Editing a minibinder against a bacterial deaminase

The target is bacterial 2-iminobutanoate/2-iminopropanoate deaminase.

Target sequence: MKKVFGKAAVPLSMAVRAGDYVYVSGQVPVVDGKVVEGGIEAQTAAVLDHVTAVLETAGCTMSDVVKTFAILTSASDFEAFNKVYATYFPVEPPARTTVEAGLMAADIMVEIEAIAYKPIG

Starting minibinder sequence: RPRRPSRANEAIYRRHYGPEFFRARSYDEAIAFARRRGLPYLVRRFRDMRARGIDLRQFVAPEEERR

In silico complex, binder last:
């Protein structure tokens, strides 16, 4: 059974539970309507803080994440991205895909979606 | 059972945060470290972890405890 968490100004849910899996929409580094300052390090942290918060609305934690998909606008940011990312998944990090691609706003350098696994019985 | 970072994460921590990262024994020490290094995202991260009751040792388990 499908359950939706969170609403947005565009046609998406912040997260969707389908059975034992929770799918988190790609999170962007926007706080109070503005892209956070501080480059890829600050933006990665903001995105992962958003992923954490969205997972909580669905009863999940970051340790429940089994897959992430990360989009960076520049491959040269990969090392700095990993520096921050590693502090969010210290133990048994999830499977991951990382790609270089354009994103929907010029100042956004990173977007991350996640899939969590948490059986509910 | 003690938790520990993956080997890839340990390499990242040593490279980018250095040996002091592994020595904090409390959240106060970890946050003080993050402030000295000018890492505001890590300050926020440690404060969030403390509020959630997460074991700090998942970053900083002593070497002897890993073996």
């Amino acid at each position: 059974m499908k359950k939706v968490f969170g609403k947005a100004a565009v046609p998406l849910s912040m997260a969707v539970r389908a059975g034992d899996y929770v799918y988190v929409s790609g999170q962007v580094p926007v706080v109070d309507g503005k892209v956070v300052e501080g480059g890829i390090e600050a933006q990665t942290a903001a995105v992962l803080d958003h992923v954490t918060a969205v997972l909580e609305t669905a009863g999940c934690t970051m340790s429940d994440v089994v897959k992430t998909f990360a989009i960076l606008t520049s491959a040269s940011d990969f090392e700095a991205f990993n520096k921050v990312y590693a502090t969010y998944f210290p133990v048994e990090p999830p499977a991951r895909t990382t790609v270089e691609a354009g994103l929907m706003a010029a100042d956004i350098m990173v977007e991350i979606e996640a899939i969590a696994y948490k059986p509910i019985g | 059972r003690p938790r520990r970072p993956s080997r890839a994460n340990e390499a990242i921590y040593r490279r980018h945060y250095g040996p002091e990262f592994f020595r904090a024994r409390s959240y106060d020490e970890a946050i003080a470290f993050a402030r000295r290094r000018g890492l505001p995202y890590l300050v926020r991260r440690f404060r969030d972890m403390r509020a959630r009751g997460i074991d700090l040792r998942q970053f900083v388990a002593p070497e002897e405890e890993r073996r």

All structures and binding effects described here are computed predictions, not measurements.

The first mutant changes binder tyrosine 17 to threonine, and the predicted loss against the starting baseline is large. In helix 1, Tyr17 lies against target Lys83 and Thr87 and hydrogen-bonds to the Lys83 backbone. With threonine, the binder cannot be placed reliably, perhaps because the short side chain fails to cover the surface that the ring did.

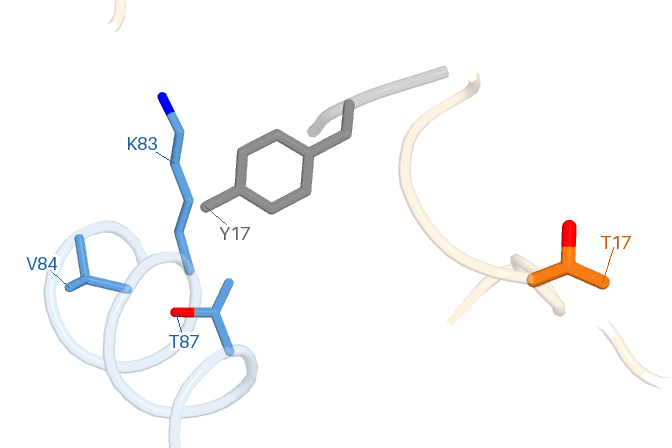
Binder tyrosine 17 to threonine, overlaid on the baseline pose, with the old side chain gray, the new one orange, and target Lys83, Val84 and Thr87 blue. Dashes in these pictures mark polar contacts in a single prediction; some don't hold up in repeat predictions, and the text doesn't count them.

Changing binder tyrosine 41 to tryptophan is computed to be favorable. This helix 4 residue keeps its contacts with target Glu41, Ala45 and Val84, and now also hydrogen-bonds to Glu41 and reaches Thr87. The broader ring and its NH donor seem to outweigh the loss of packing between binder Ile12 and target Lys83, and between binder Leu42 and target Thr87. This mutant becomes the baseline.

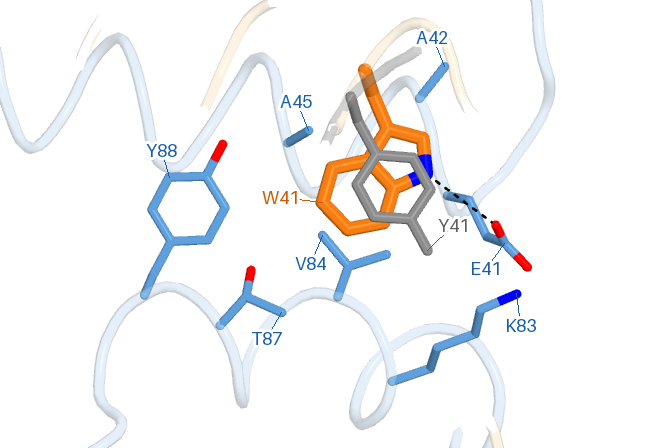
Binder tyrosine 41 to tryptophan, with target Glu41, Ala45, Val84 and Thr87.

Next comes binder arginine 52 to glycine, which is expected to reduce affinity sharply. From helix 4, Arg52 rests against target Thr52 and forms a salt bridge with Glu56. Glycine can do neither and tends to destabilize helices, which may explain why no dependable complex emerges.

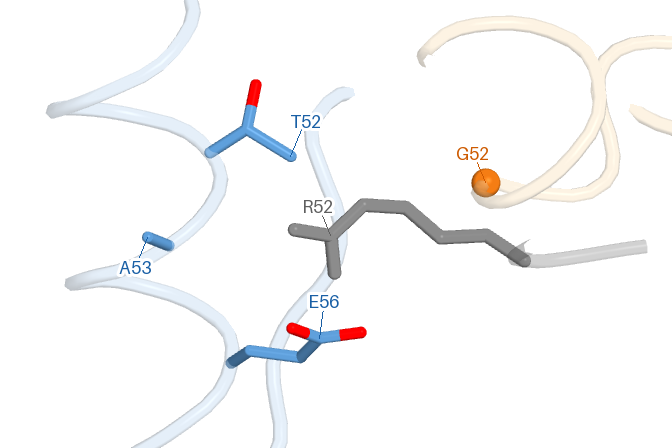
Binder arginine 52 to glycine, overlaid on the baseline pose, with target Thr52, Ala53 and Glu56.

Changing binder arginine 4 to glycine gives a predicted gain and is carried forward. Before and after, this loop position only grazes target Pro90 and Val91, so the contacts do not explain the result. A smaller, more flexible residue may simply suit the loop.

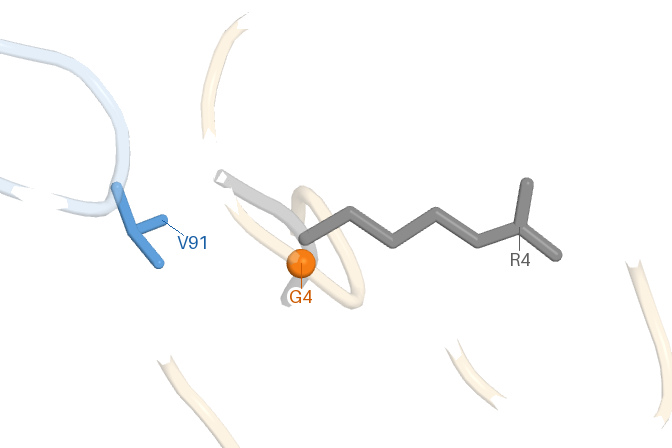
Binder arginine 4 to glycine, beside target Val91.

With binder arginine 52 changed to phenylalanine, predicted binding is greatly reduced. An uncharged ring cannot maintain the salt bridge to target Glu56, and the binder's placement becomes uncertain. Since both a tiny and a bulky replacement fare badly, the positive charge probably matters more than size.

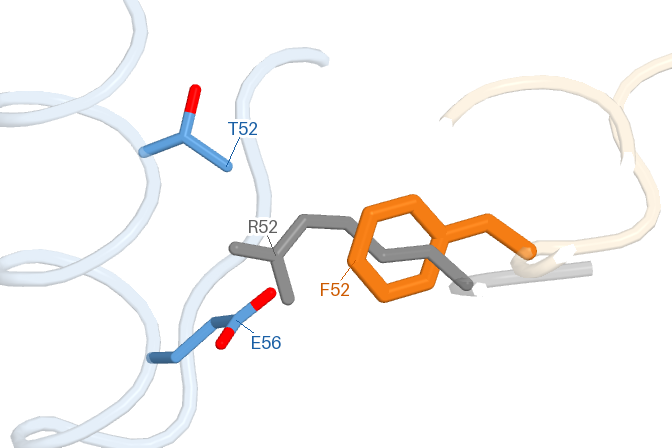
Binder arginine 52 to phenylalanine, with target Thr52 and Glu56.

The edit of binder phenylalanine 21 to glutamine is computed to be strongly unfavorable. Phe21, in helix 2, only brushes target Thr87, too little to explain why the mutant lacks a credible bound structure. The ring may support the binder's own fold in a way that a polar amide cannot.

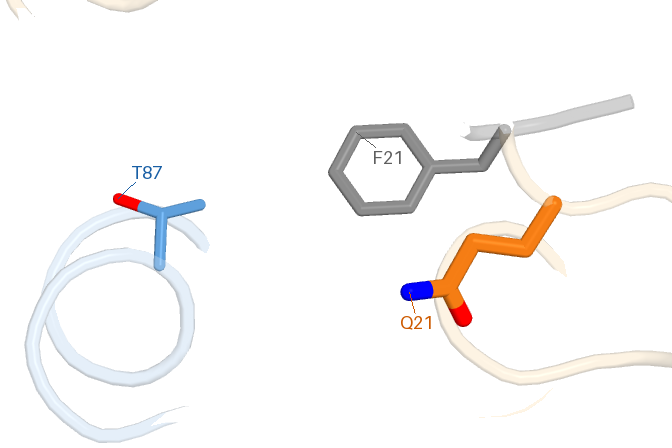
Binder phenylalanine 21 to glutamine, near target Thr87.

Pairing binder glycine 4 to isoleucine with aspartate 48 to serine brings a large predicted loss. Gly4 sits at the fringe of target Pro90 and Val91, while binder Asp48, in helix 4, lies near the like-charged target Asp49. Serine should ease that repulsion, yet no reliable complex is found. Branched isoleucine may restrict the loop, but the two effects cannot be separated.

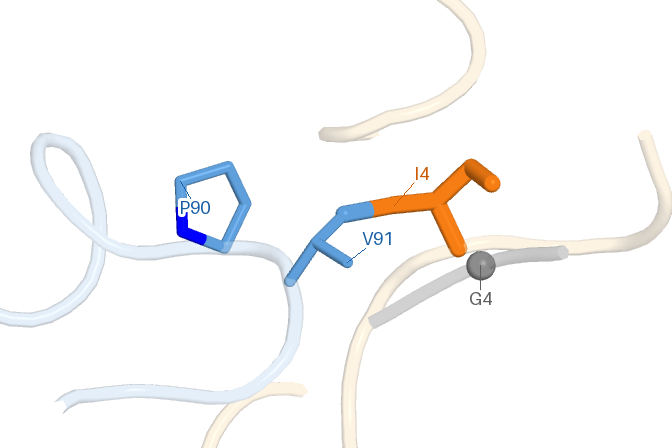
Binder glycine 4 to isoleucine, with target Pro90 and Val91.

The next mutant changes binder serine 6 to tryptophan, asparagine 9 to histidine, isoleucine 12 to threonine and arginine 45 to aspartate. Predicted binding falls steeply. In the baseline, loop residue Ser6 shares a backbone hydrogen bond with target Pro90. Along helix 1, Asn9 bonds to the target backbone at Phe89 and Pro90, and Ile12 meets target Asn82 and Ala86. In helix 4, Arg45 bonds to the backbone of target Thr87 and leans on Tyr88. The mutant's position is unresolved, and any of the edits could be responsible.

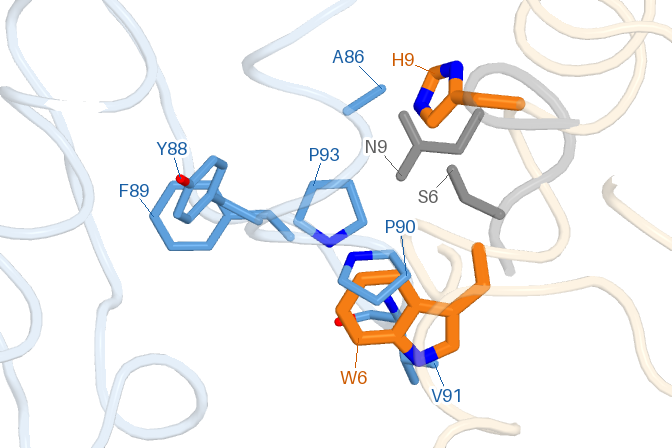
Binder asparagine 9 to histidine and serine 6 to tryptophan, overlaid on the baseline pose, with target Ala86, Phe89, Pro90 and Pro93.

Changing binder isoleucine 12, tyrosine 13, tyrosine 17 and tryptophan 41 all to phenylalanine is expected to reduce affinity greatly. The new rings still find partners: Phe12 adds target Lys83, Phe13 in helix 1 adds target Pro90, and Phe41 trades target Ala45 for Lys83. However, the hydrogen bonds from binder positions 13, 17 and 41 to target Ala86, Lys83 and Glu41 disappear. So do the salt bridge from binder Arg15 to target Glu79 and some packing by binder Ser6 and Asn9. Nonpolar contact apparently cannot make up for these combined losses.

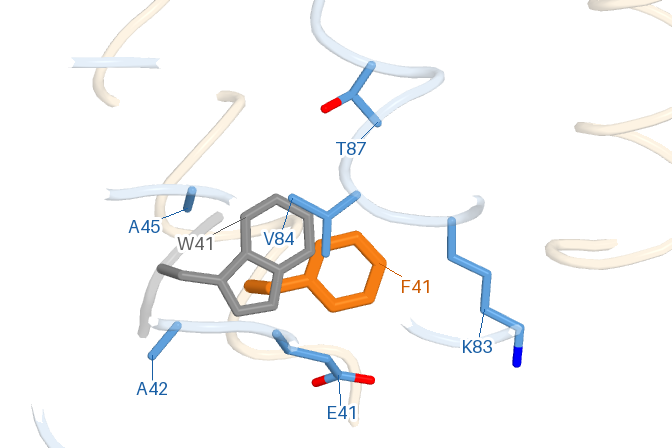
Binder tryptophan 41 to phenylalanine, with target Glu41, Ala45, Lys83 and Val84.

Together, binder isoleucine 12 to glutamate and tyrosine 13 to leucine are computed to be highly unfavorable. Both original residues cover target Ala86, and the tyrosine bonds to its backbone. Putting a charge beside that nonpolar side chain while removing the hydrogen-bond donor could explain why the mutant has no clear binding mode.

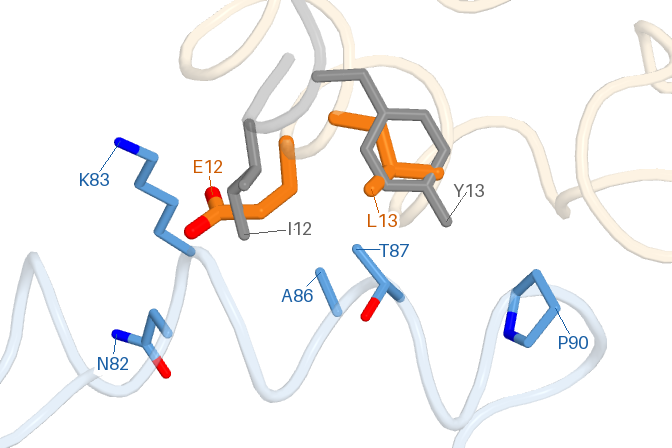
Binder tyrosine 13 to leucine and isoleucine 12 to glutamate, with target Asn82, Lys83, Ala86 and Thr87.

Another mutant combines binder asparagine 9 to valine, tyrosine 17 to phenylalanine, tryptophan 41 to glutamate and aspartate 48 to arginine, for a large predicted loss. Its contacts cannot be read reliably. The first three edits remove groups that hydrogen-bond to the target, and the new glutamate would put a negative charge near target Glu41 and the nonpolar Ala45 and Val84. That mismatch is a plausible cause, though it is not tested alone.

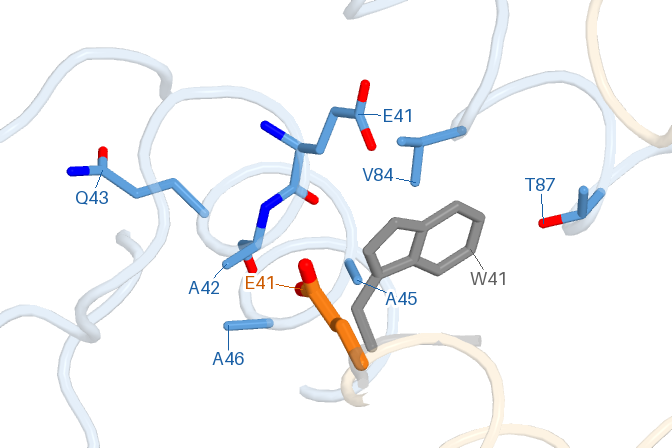
Binder tryptophan 41 to glutamate, overlaid on the baseline pose, with target Glu41, Ala45, Val84 and Thr87.

When binder proline 5 goes to lysine and arginine 45 to isoleucine, predicted binding is much reduced. Pro5 only skims target Pro90 and Val91, though it may shape the binder's loop. Isoleucine cannot reproduce the arginine's hydrogen bond to the backbone of target Thr87. Either change might account for the poorly defined complex.

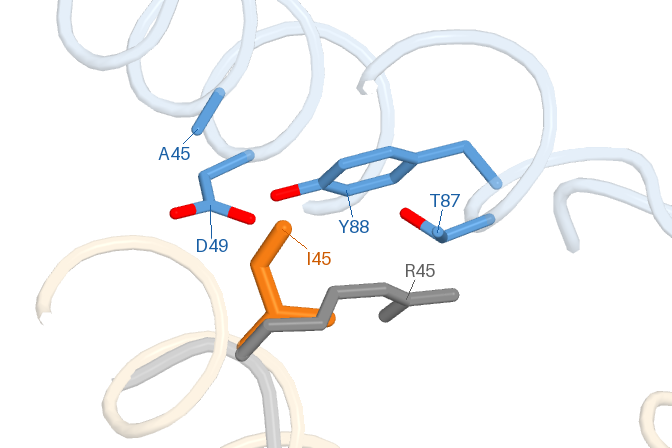
Binder arginine 45 to isoleucine, overlaid on the baseline pose, with target Asp49, Thr87 and Tyr88.

Binder phenylalanine 22 to tyrosine, combined with arginine 45 to valine, is computed to be very unfavorable. Phe22, in helix 2, has no lasting contact with the target, and the mutant cannot be positioned with any certainty. Aspartate, isoleucine and valine all lack the reach and donor groups of binder Arg45, which suggests that it matters, although each came with other edits.

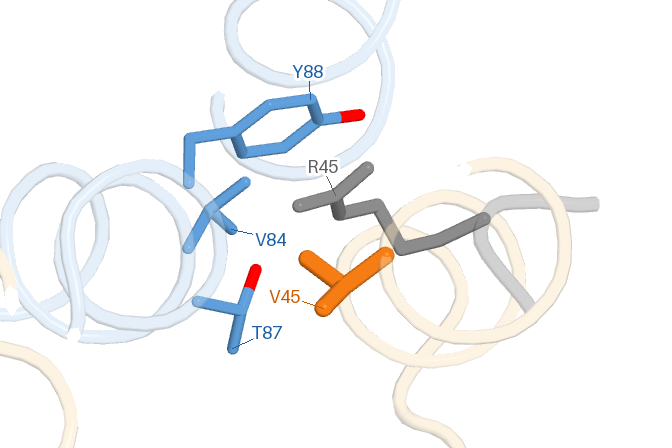
Binder arginine 45 to valine, overlaid on the baseline pose, with target Val84, Thr87 and Tyr88.

The next mutant changes binder asparagine 9 to alanine, isoleucine 12 to valine, tyrosine 17 to phenylalanine and methionine 49 to leucine. It is expected to enhance affinity, and all four edits join the baseline. Ala9 gives up the hydrogen bonds to the target loop but sits against Pro90 there. Binder Val12 shifts from target Asn82 to Lys83 while keeping Ala86. Binder Phe17 loses its hydrogen bond yet still covers target Lys83 and Thr87, and Leu49, in helix 4, stays off the interface.

Elsewhere, binder Tyr13 and Arg45 gain packing with target Thr87, and binder Trp41 with target Lys83. Binder Ser6 loses touch with target Pro93, and binder His16 no longer bonds to target Glu79. A closer overall fit may repay the lost hydrogen bonds, but no single edit can be credited.

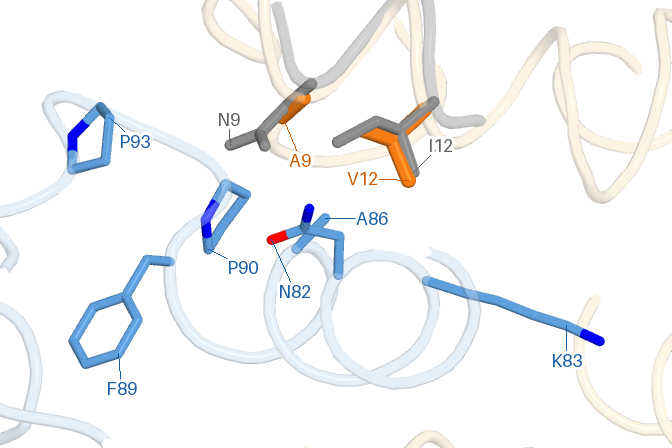
Binder asparagine 9 to alanine and isoleucine 12 to valine, with target Asn82, Lys83, Ala86 and Pro90.

Changing binder serine 6 to threonine, tyrosine 13 to leucine, serine 26 to asparagine and tryptophan 41 to leucine produces a large predicted loss. No trustworthy bound arrangement remains. Ser6 binds through its backbone and Ser26 lies in a loop without stable target contact, so suspicion falls on the leucines. They remove aromatic surface along with the hydrogen bonds to target Ala86 and Glu41.

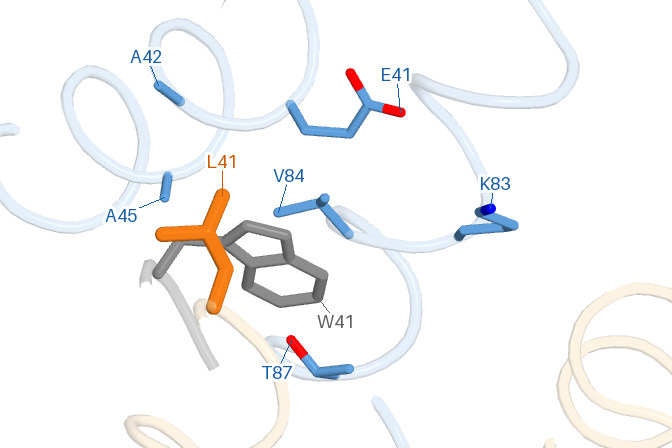
Binder tryptophan 41 to leucine, with target Glu41, Ala45, Lys83, Val84 and Thr87.

With binder alanine 24 to leucine and glutamine 58 to tyrosine, predicted binding is improved, and both edits are kept. Loop position 24 has no persistent target contact in either form. In helix 5, Gln58 touches target Pro90 and Val91, whereas Tyr58 meets only the valine. A ring may suit that nonpolar side chain, but the contacts alone do not explain the gain.

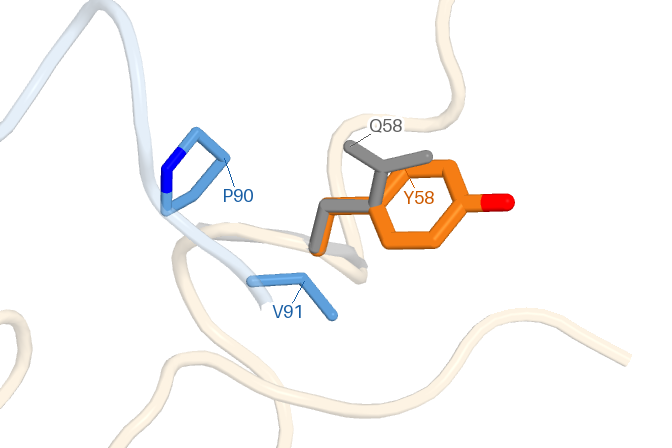
Binder glutamine 58 to tyrosine, with target Pro90 and Val91.

Changing binder proline 5 to leucine and isoleucine 31 to leucine is computed to be unfavorable. Leu5 lies more fully against target Pro90, and binder Ser6 gains a hydrogen bond to that proline's backbone, but binder Phe59 loses contact with target Thr87. Position 31, in helix 3, remains outside the interface. The extra loop contact may come at the expense of helix packing, and the baseline stands.

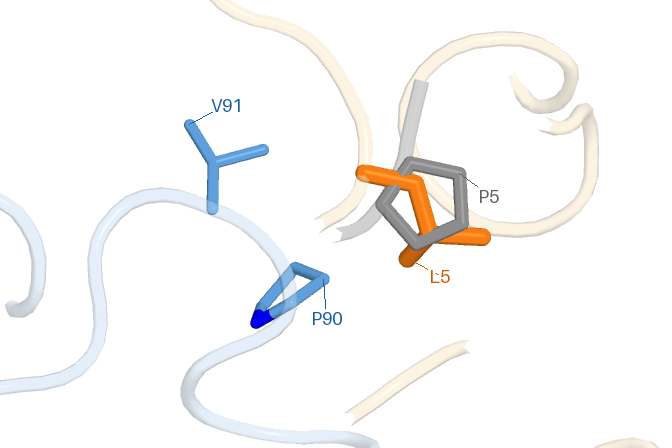
Binder proline 5 to leucine, with target Pro90 and Val91.

The best design therefore carries Gly4, Ala9, Val12, Phe17, Leu24, Trp41, Leu49 and Tyr58, and its predicted binding is greatly improved over the start, with a confidently modelled interface.

Final sequence: RPRGPSRAAEAVYRRHFGPEFFRLRSYDEAIAFARRRGLPWLVRRFRDLRARGIDLRYFVAPEEERR

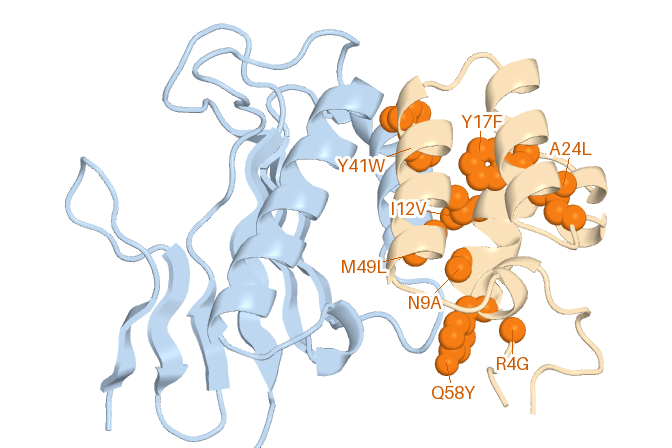
The whole final complex, with the target pale blue, the binder pale orange, and side chains that differ from the start as orange spheres.

Against this target, the predictions favor aromatic and small nonpolar side chains over target Lys83, Val84, Ala86 and Thr87, supported by well-placed polar groups. Binder position 41 does best with tryptophan, which combines broad packing with a hydrogen bond to target Glu41. Binder position 17 appears to need a ring but can do without the hydroxyl. Binder Ala9 and Val12 work as part of a set, while binder Tyr58 and Phe59 cover target Val91, Pro90 and Thr87. Glycine is favored at binder position 4.

The predictions also favor keeping binder Arg52 opposite target Glu56 and, on the weaker evidence of combined edits, binder Tyr13 and Arg45 as donors to the target backbone and binder Arg15 opposite target Glu79. On the binder, they argue against an uncharged residue at 52, short side chains at 17 or 45, smaller or acidic ones at 41, and glutamine in place of Phe21, however marginal its target contact looks.